# Nanobody design against UPF0250 protein CBE42_06990

The target, UPF0250 protein CBE42_06990 from Gammaproteobacteria: MNTENESLIDFPCDFPIKVIGKSDSDIDEHVVGILLKYVSTIYEGAVRSRRSKNGNYVALTITIKVTSQTQLDQIYQALGASDRVVMIL

The starting nanobody, numbered sequentially along its chain: EVQLVESGGGVVQPGGSLRLSCAASGSVSSINLAAWYRQAPGKQRELVALILSSGSTDSADSVKGRFTISRVNAKDTVYLQMNSLRPEDTALYYCYMWQYLRGTSYVYWGQGTLVTVSS

In silico complex, binder last:
Amino acid sequence: MNTENESLIDFPCDFPIKVIGKSDSDIDEHVVGILLKYVSTIYEGAVRSRRSKNGNYVALTITIKVTSQTQLDQIYQALGASDRVVMIL
Amino acid sequence: EVQLVESGGGVVQPGGSLRLSCAASGSVSSINLAAWYRQAPGKQRELVALILSSGSTDSADSVKGRFTISRVNAKDTVYLQMNSLRPEDTALYYCYMWQYLRGTSYVYWGQGTLVTVSS
């Protein structure tokens, strides 16, 4: 998150979260399952995935509607706690 | 076209039990994630429980230990066993299914089934 302790994001907004995960099976539904605890739904077409060149990682882009910086911070914390998530961009 | 059909709602006394079911109809390939949501009057819709294709589950803290989600993958049927019901569980309960197919995600909602817990 930014180090200035102030959000420049105007809420509510559609926010594209980018996640790099291990390419073990079901990483996409694992990540969606985490997000569903914090957002009311994941909309049609909101999830895109791309496998890395060597197939070892999956890059997910998930567009979610976020309503506050607190919600966004909670989402980042929850994703970061997963051992299947390598990086959050 | 996939249609979700919920059943099992009704009126029960506090401490009672209900079992909700949700069946996907039509031509559905595989469903990755299924869930139950609920919406009480004047409140936002909230996640109650979810189940992954692996069988892994999770549930809201408010229902943990009382509600159990399960699924039958052969028919894409999802159940919610609700035990020790309380008045605050009164809500419209919605089935939700999510799948990732051909590089994009698809979402399906049911119309909802009403659960009323009152003495």

Every structure and outcome here was computed, and none came from a binding experiment.

1. The replacement Y96→V, at the base of the nanobody's CDR3, was strongly disfavored by the calculation. Tyrosine had hydrogen-bonded to the backbone of target I42, whereas the valine mutant could not be placed reliably on the target. Valine is short and has no hydroxyl, so the lost reach and bond were likely causes. The starting design remained the template, the best design so far.

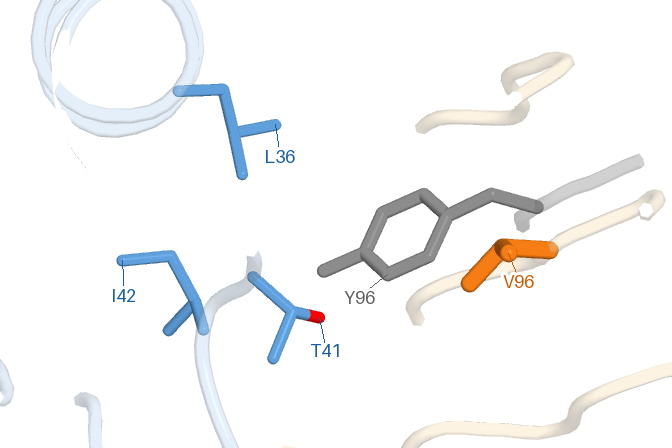
Y96→V near target L36, T41 and I42, with the old side chain gray, the new one orange and the target's residues blue. Here and below, any dashes link polar atoms that lie close in one sampled model; the text counts only contacts that most of the models share.

2. With Y100→L and Y106→H together in CDR3, predicted affinity rose. Leucine kept contact with target D28 and S49 but gave up tyrosine's contact with V47 and its bond to the S49 backbone. Histidine still lay against target E44 and added a hydrogen bond to it. New backbone bonds joined binder G103 to target S49, binder S105 to target V47, and binder S54 to target E29. Closer pairing with the target's strand may have helped, though neither replacement was tested alone. Both entered the template.

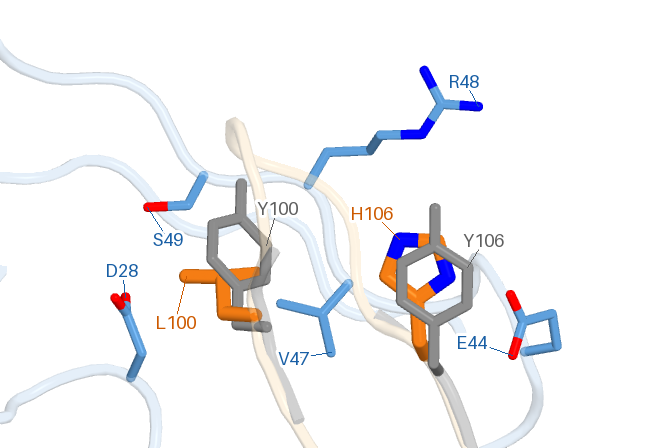
Y100→L and Y106→H with target D28, E44, V47, R48 and S49.

3. Predicted affinity fell for L33→I in CDR1 combined with S105→T in CDR3. Isoleucine retained contact with target V32 and L36 and also reached E29. Serine had formed a hydrogen-bond network with the backbone of target G45, A46 and V47, which threonine only grazed, and binder W98 lost contact with V47. Threonine's extra methyl group may have crowded a tight site, although the pair left this unproven. The template was unchanged.

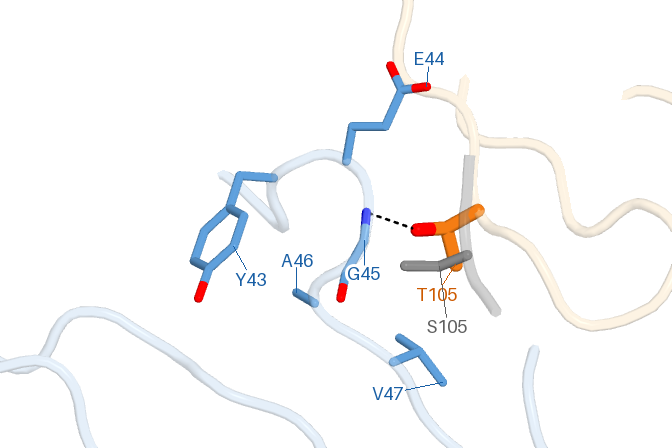
S105→T beside target Y43 through V47.

4. The CDR3 pair W98→Y and V107→D left predicted affinity about level. Tyrosine covered the same target residues as tryptophan (D28, E29, V32 and V47) and added a hydrogen bond to D28. Aspartate kept valine's contacts and gained a bond to the backbone of target E44, but put a negative charge near that glutamate. Binder N32 and S54 also lost their bonds to E29. Gains and losses may have canceled, and neither replacement was kept.

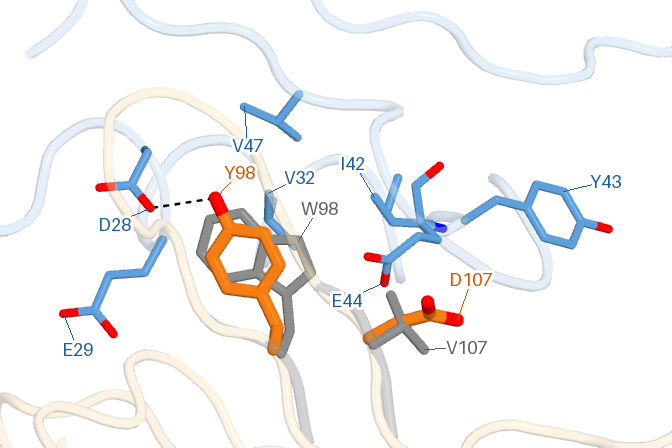
W98→Y and V107→D with target D28, E29, V32, Y43, E44 and V47.

5. Combining W98→A and S105→Y in CDR3 decreased predicted affinity sharply, and no dependable binding arrangement emerged. Alanine removed the ring that had spanned target D28, E29, V32 and V47, while tyrosine put a bulky ring where serine had nestled against the target backbone. Either the cavity or the crowding could have been responsible. The template stood.

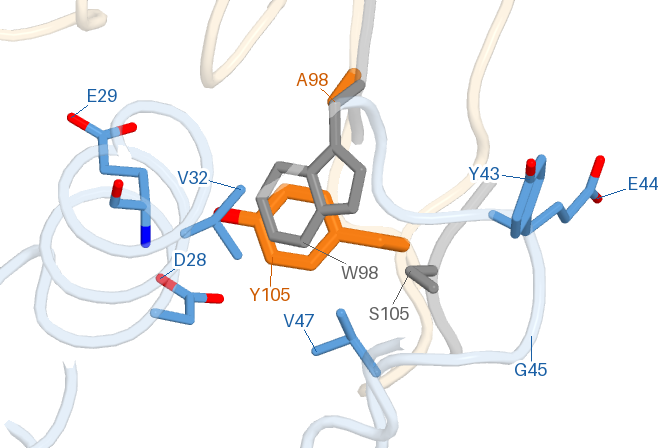
S105→Y and W98→A with target D28, E29, V32, E44, G45 and V47.

6. The calculation was essentially indifferent to T104→R in CDR3. Threonine had only brushed target G45 and V47, and arginine made similarly faint contact with V47 and R48. The position appeared to be peripheral, with room for a long side chain. The template kept threonine.

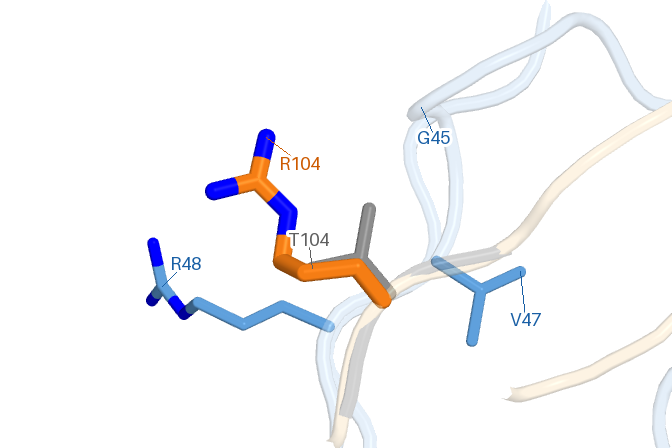
T104→R near target G45, V47 and R48.

7. A mutant carrying L52→I in CDR2 with Q99→R and T104→R in CDR3 was favored by the calculation. Isoleucine rested on target E29 as leucine had, and position 99 made no lasting target contact with either residue. Arginine 104 now lay against target R48, bringing like charges together. Binder S53 and S54 lost their backbone bonds to E29, but S54 gained contact and a hydrogen bond with target D26. That CDR2 shift might have explained the gain, which could not be assigned to one replacement. All three joined the template.

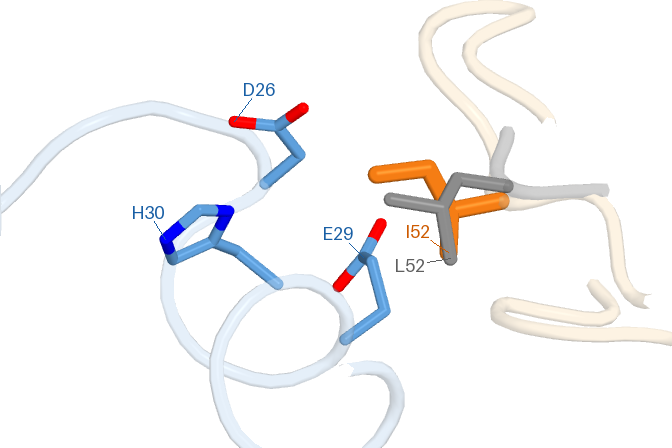
L52→I with target D26, E29 and H30.

8. G103→S in CDR3 caused a large fall in predicted affinity. Serine preserved glycine's backbone pairing with target S49 and even added contact and a hydrogen bond there, while binder S54 lost its hold on target D26. The local contacts did not explain so large a penalty. Glycine allows backbone angles that other residues resist, and the loop may have depended on that freedom. Glycine stayed.

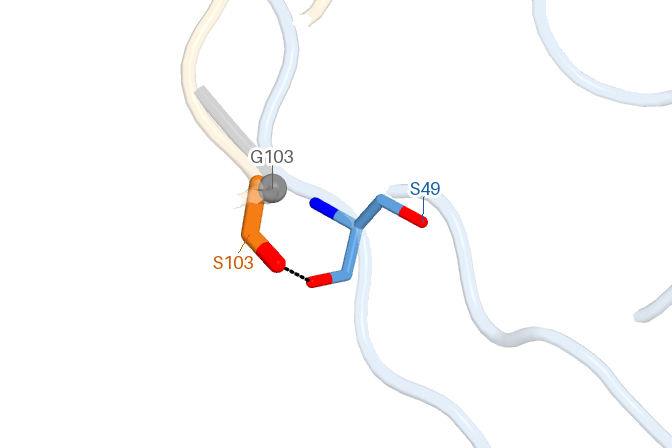
G103→S beside target S49.

9. For N32→Y in CDR1 together with I52→V in CDR2, predicted affinity decreased steeply. Asparagine had hydrogen-bonded to target E29, which tyrosine scarcely reached. Valine still touched E29, and binder I31 and S53 made new contacts with it, but binder S54 let go of target D26. Losing well-placed polar partners for these acidic residues was a plausible cause. Neither replacement was carried forward.

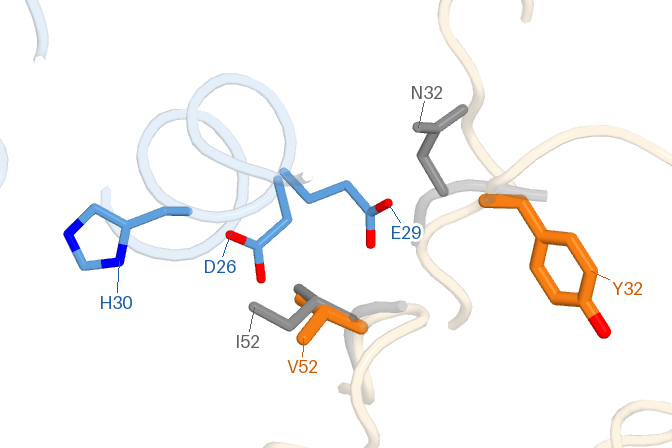
I52→V and N32→Y with target D26, E29 and H30.

10. The pair S54→R in CDR2 and H106→R in CDR3 was heavily disfavored by the calculation. The arginines exchanged hydrogen bonds for salt bridges, with target D26 and E44 respectively, but arginine 54 also came near the positively charged target R84. That repulsion, along with the cost of ordering and desolvating long charged side chains, may have outweighed the attraction. The template was retained.

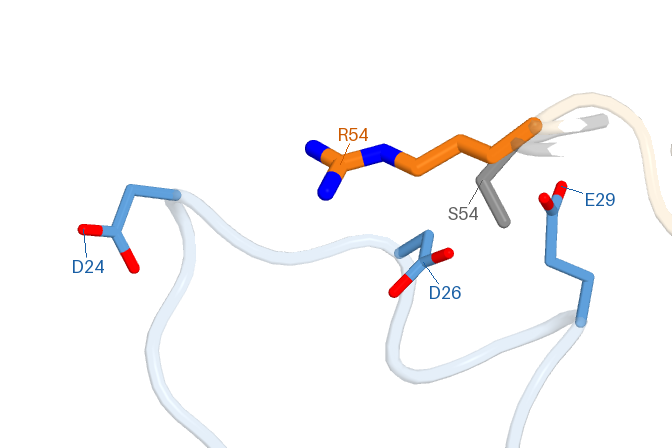
S54→R near target D24, D26 and E29.

11. Predicted affinity decreased with L100→K and V107→A, both in CDR3. Lysine formed a salt bridge with target D28 in place of leucine's packing against D28 and S49. Alanine kept the backbone bond to target E44 but lost valine's packing against Y43 and E44. Among other shifts, binder G103 came unpaired from target S49, and framework Y37 lost its bond to the target S40 backbone. The salt bridge apparently failed to repay the looser fit, and the mutant was set aside.

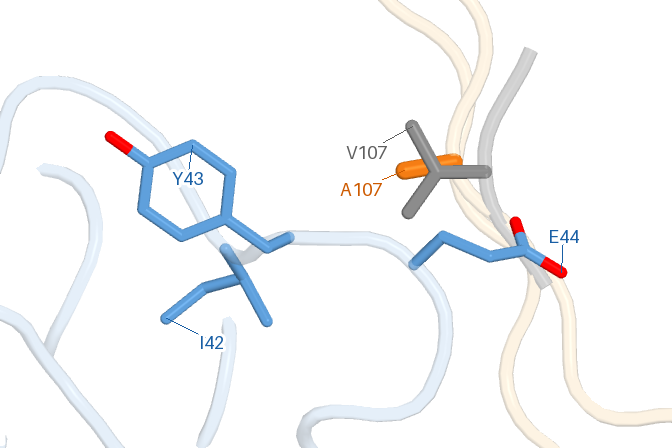
V107→A with target I42, Y43 and E44.

12. S53→T in CDR2 made no appreciable difference to predicted affinity. Both residues hydrogen-bonded to target E29, suggesting that the hydroxyl mattered and that there was space for an added methyl group. Serine remained in the template.

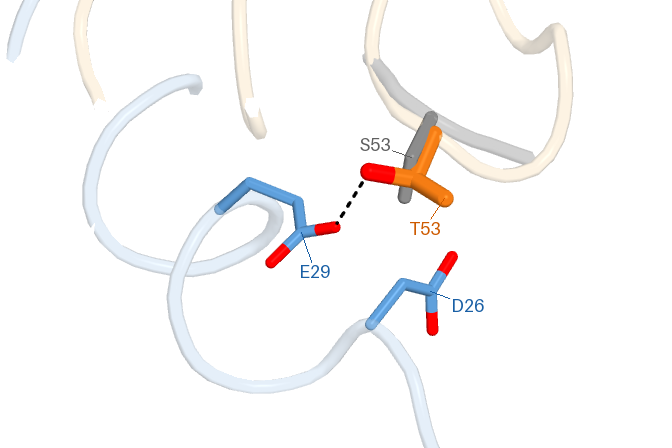
S53→T near target D26 and E29.

13. After S105→I alone in CDR3, predicted affinity fell greatly, and the nanobody had no trustworthy placement on the target. Isoleucine lacked the hydroxyl that serine had offered to the backbone of target G45, A46 and V47, and it was bulkier. Taken with the threonine and tyrosine mutants, this suggested a site suited to a very small polar side chain. Serine was kept.

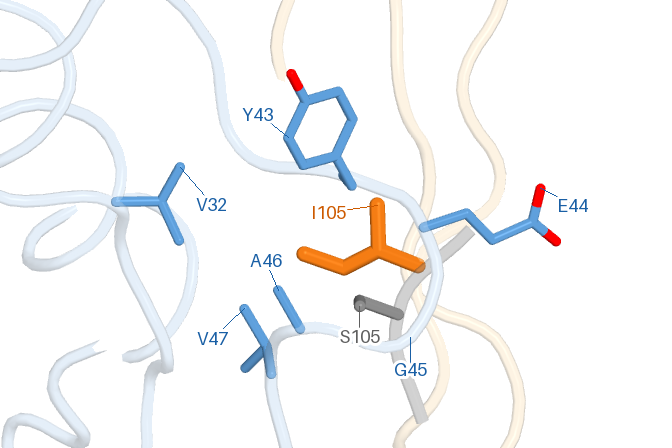
S105→I with target V32 and Y43 through V47.

14. The calculation disfavored L50→P in CDR2 paired with G103→E in CDR3. Leucine had lain against G33 in the target's helix, whereas proline only skimmed L36. Glutamate kept the backbone pairing with target S49 and added side-chain contact. Binder N32 and S53 gained bonds to target D28 and E29, but binder S54 lost D26, as it had with serine at 103. Lost helix packing or altered loop shape could have been responsible, though the contacts did not show why the penalty was milder than for G103→S. The template did not change.

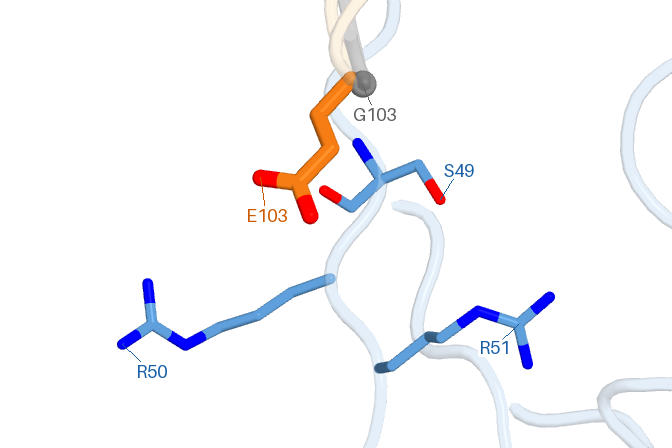
G103→E near target S49, R50 and R51.

15. The CDR3 replacements W98→R, S105→M and V107→Y together produced a steep fall in predicted affinity, leaving no credible model of the complex. A charged chain replaced the ring covering target V32 and V47, methionine removed the hydroxyl facing the target backbone, and tyrosine added bulk beside target Y43 and E44. Their effects could not be separated, although the result matched the other losses of S105. None was adopted.

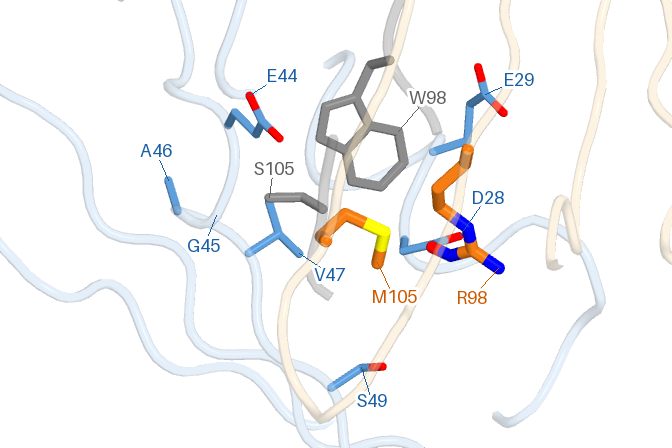
S105→M and W98→R with target D28, E29, E44, G45, A46, V47 and S49.

16. With R104→Q in CDR3, predicted affinity increased. Arginine had pressed against target R48, while neutral glutamine made only glancing contact with V47 and R48. Relief of charge repulsion was the likely reason. Arginine may have been harmless in mutant 6 because it had stayed farther from R48 there. Glutamine entered the template.

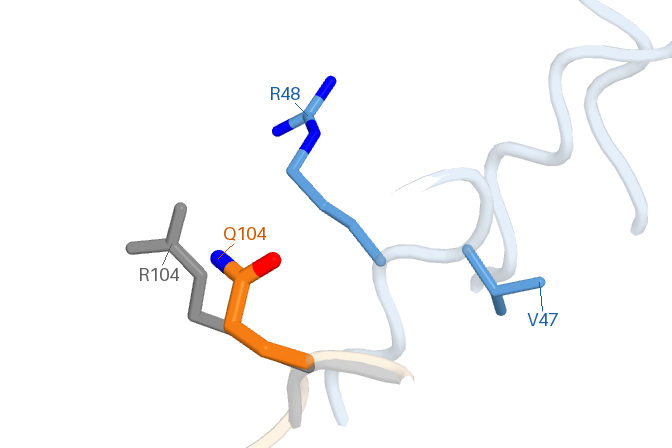
R104→Q near target V47 and R48.

17. S53→D in CDR2 was disfavored by the calculation. Serine's hydrogen bond to target E29 gave way to a close approach of two negative charges, and binder S54 no longer sat snugly against target D26. Unlike threonine, aspartate could not readily donate a hydrogen bond to glutamate, which probably added to the cost of repulsion. The template kept serine.

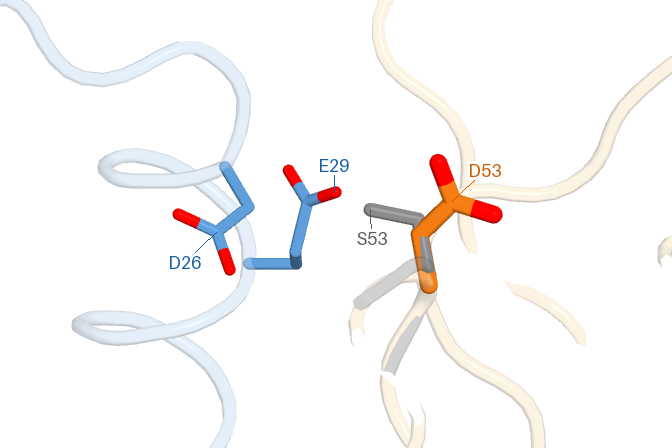
S53→D near target D26 and E29.

18. Predicted affinity fell when S53→G and S54→G were combined in CDR2. The serines had hydrogen-bonded to target E29 and D26 respectively, and the glycines hardly met those residues. Removing the hydroxyls, and perhaps making the loop more flexible, offered a reasonable explanation. Both serines were retained.

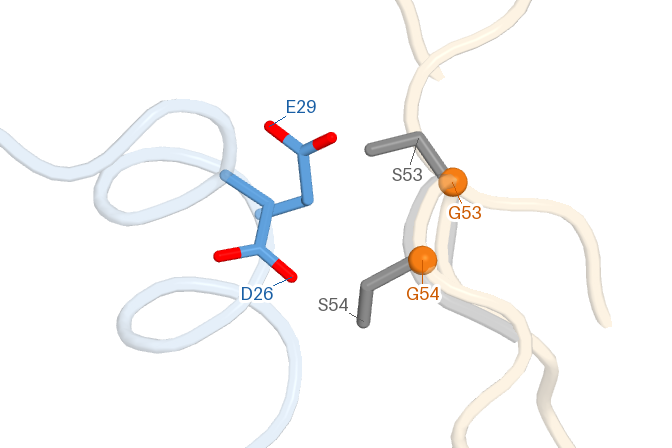
S53→G and S54→G with target D26 and E29.

The best design overall was mutant 16, with a confidently modelled interface and a predicted affinity far above the starting nanobody's. It differed from the start by L52→I, Q99→R, Y100→L, T104→Q and Y106→H.

Its sequence: EVQLVESGGGVVQPGGSLRLSCAASGSVSSINLAAWYRQAPGKQRELVALIISSGSTDSADSVKGRFTISRVNAKDTVYLQMNSLRPEDTALYYCYMWRLLRGQSHVYWGQGTLVTVSS

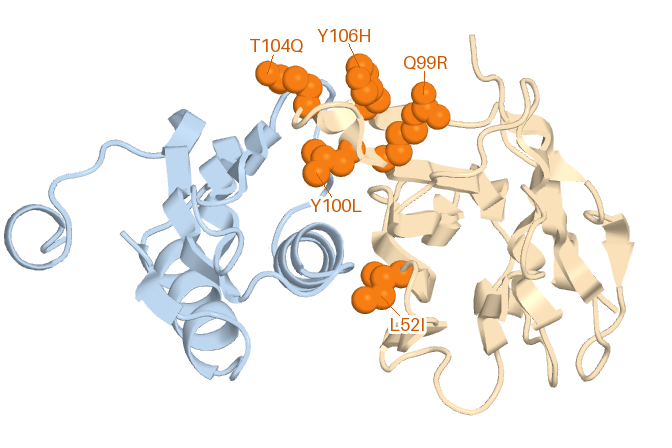
The whole final complex, with the target pale blue, the binder pale orange and the side chains that differ from the start as orange spheres.

Against this target, the predictions favored a CDR3 fitted closely to the backbone running from target I42 to S49. The clearest preferences, each shown by a single replacement, were for binder tyrosine at 96, flexible glycine at 103, small polar serine at 105 and neutral glutamine over arginine at 104. Combined replacements supported a large aromatic residue at 98 over target V32 and V47, leucine at 100, and histidine and valine at 106 and 107 beside target E44.

At the target's acidic D26 and E29, the predictions favored small neutral hydrogen-bond donors: asparagine at binder 32, serine or threonine at 53, and serine at 54. Binder L33, L47 and L50 supplied nonpolar cover for the target helix, and binder D58 formed a salt bridge with target K37, although these preferences were little tested or untested.

The predictions argued against extra bulk at binder 105, a side chain at 103, and like charges close to target E29 or R48. They also gave no support to trading a good fit for a salt bridge, since both mutants that gained new ones had lower predicted affinity.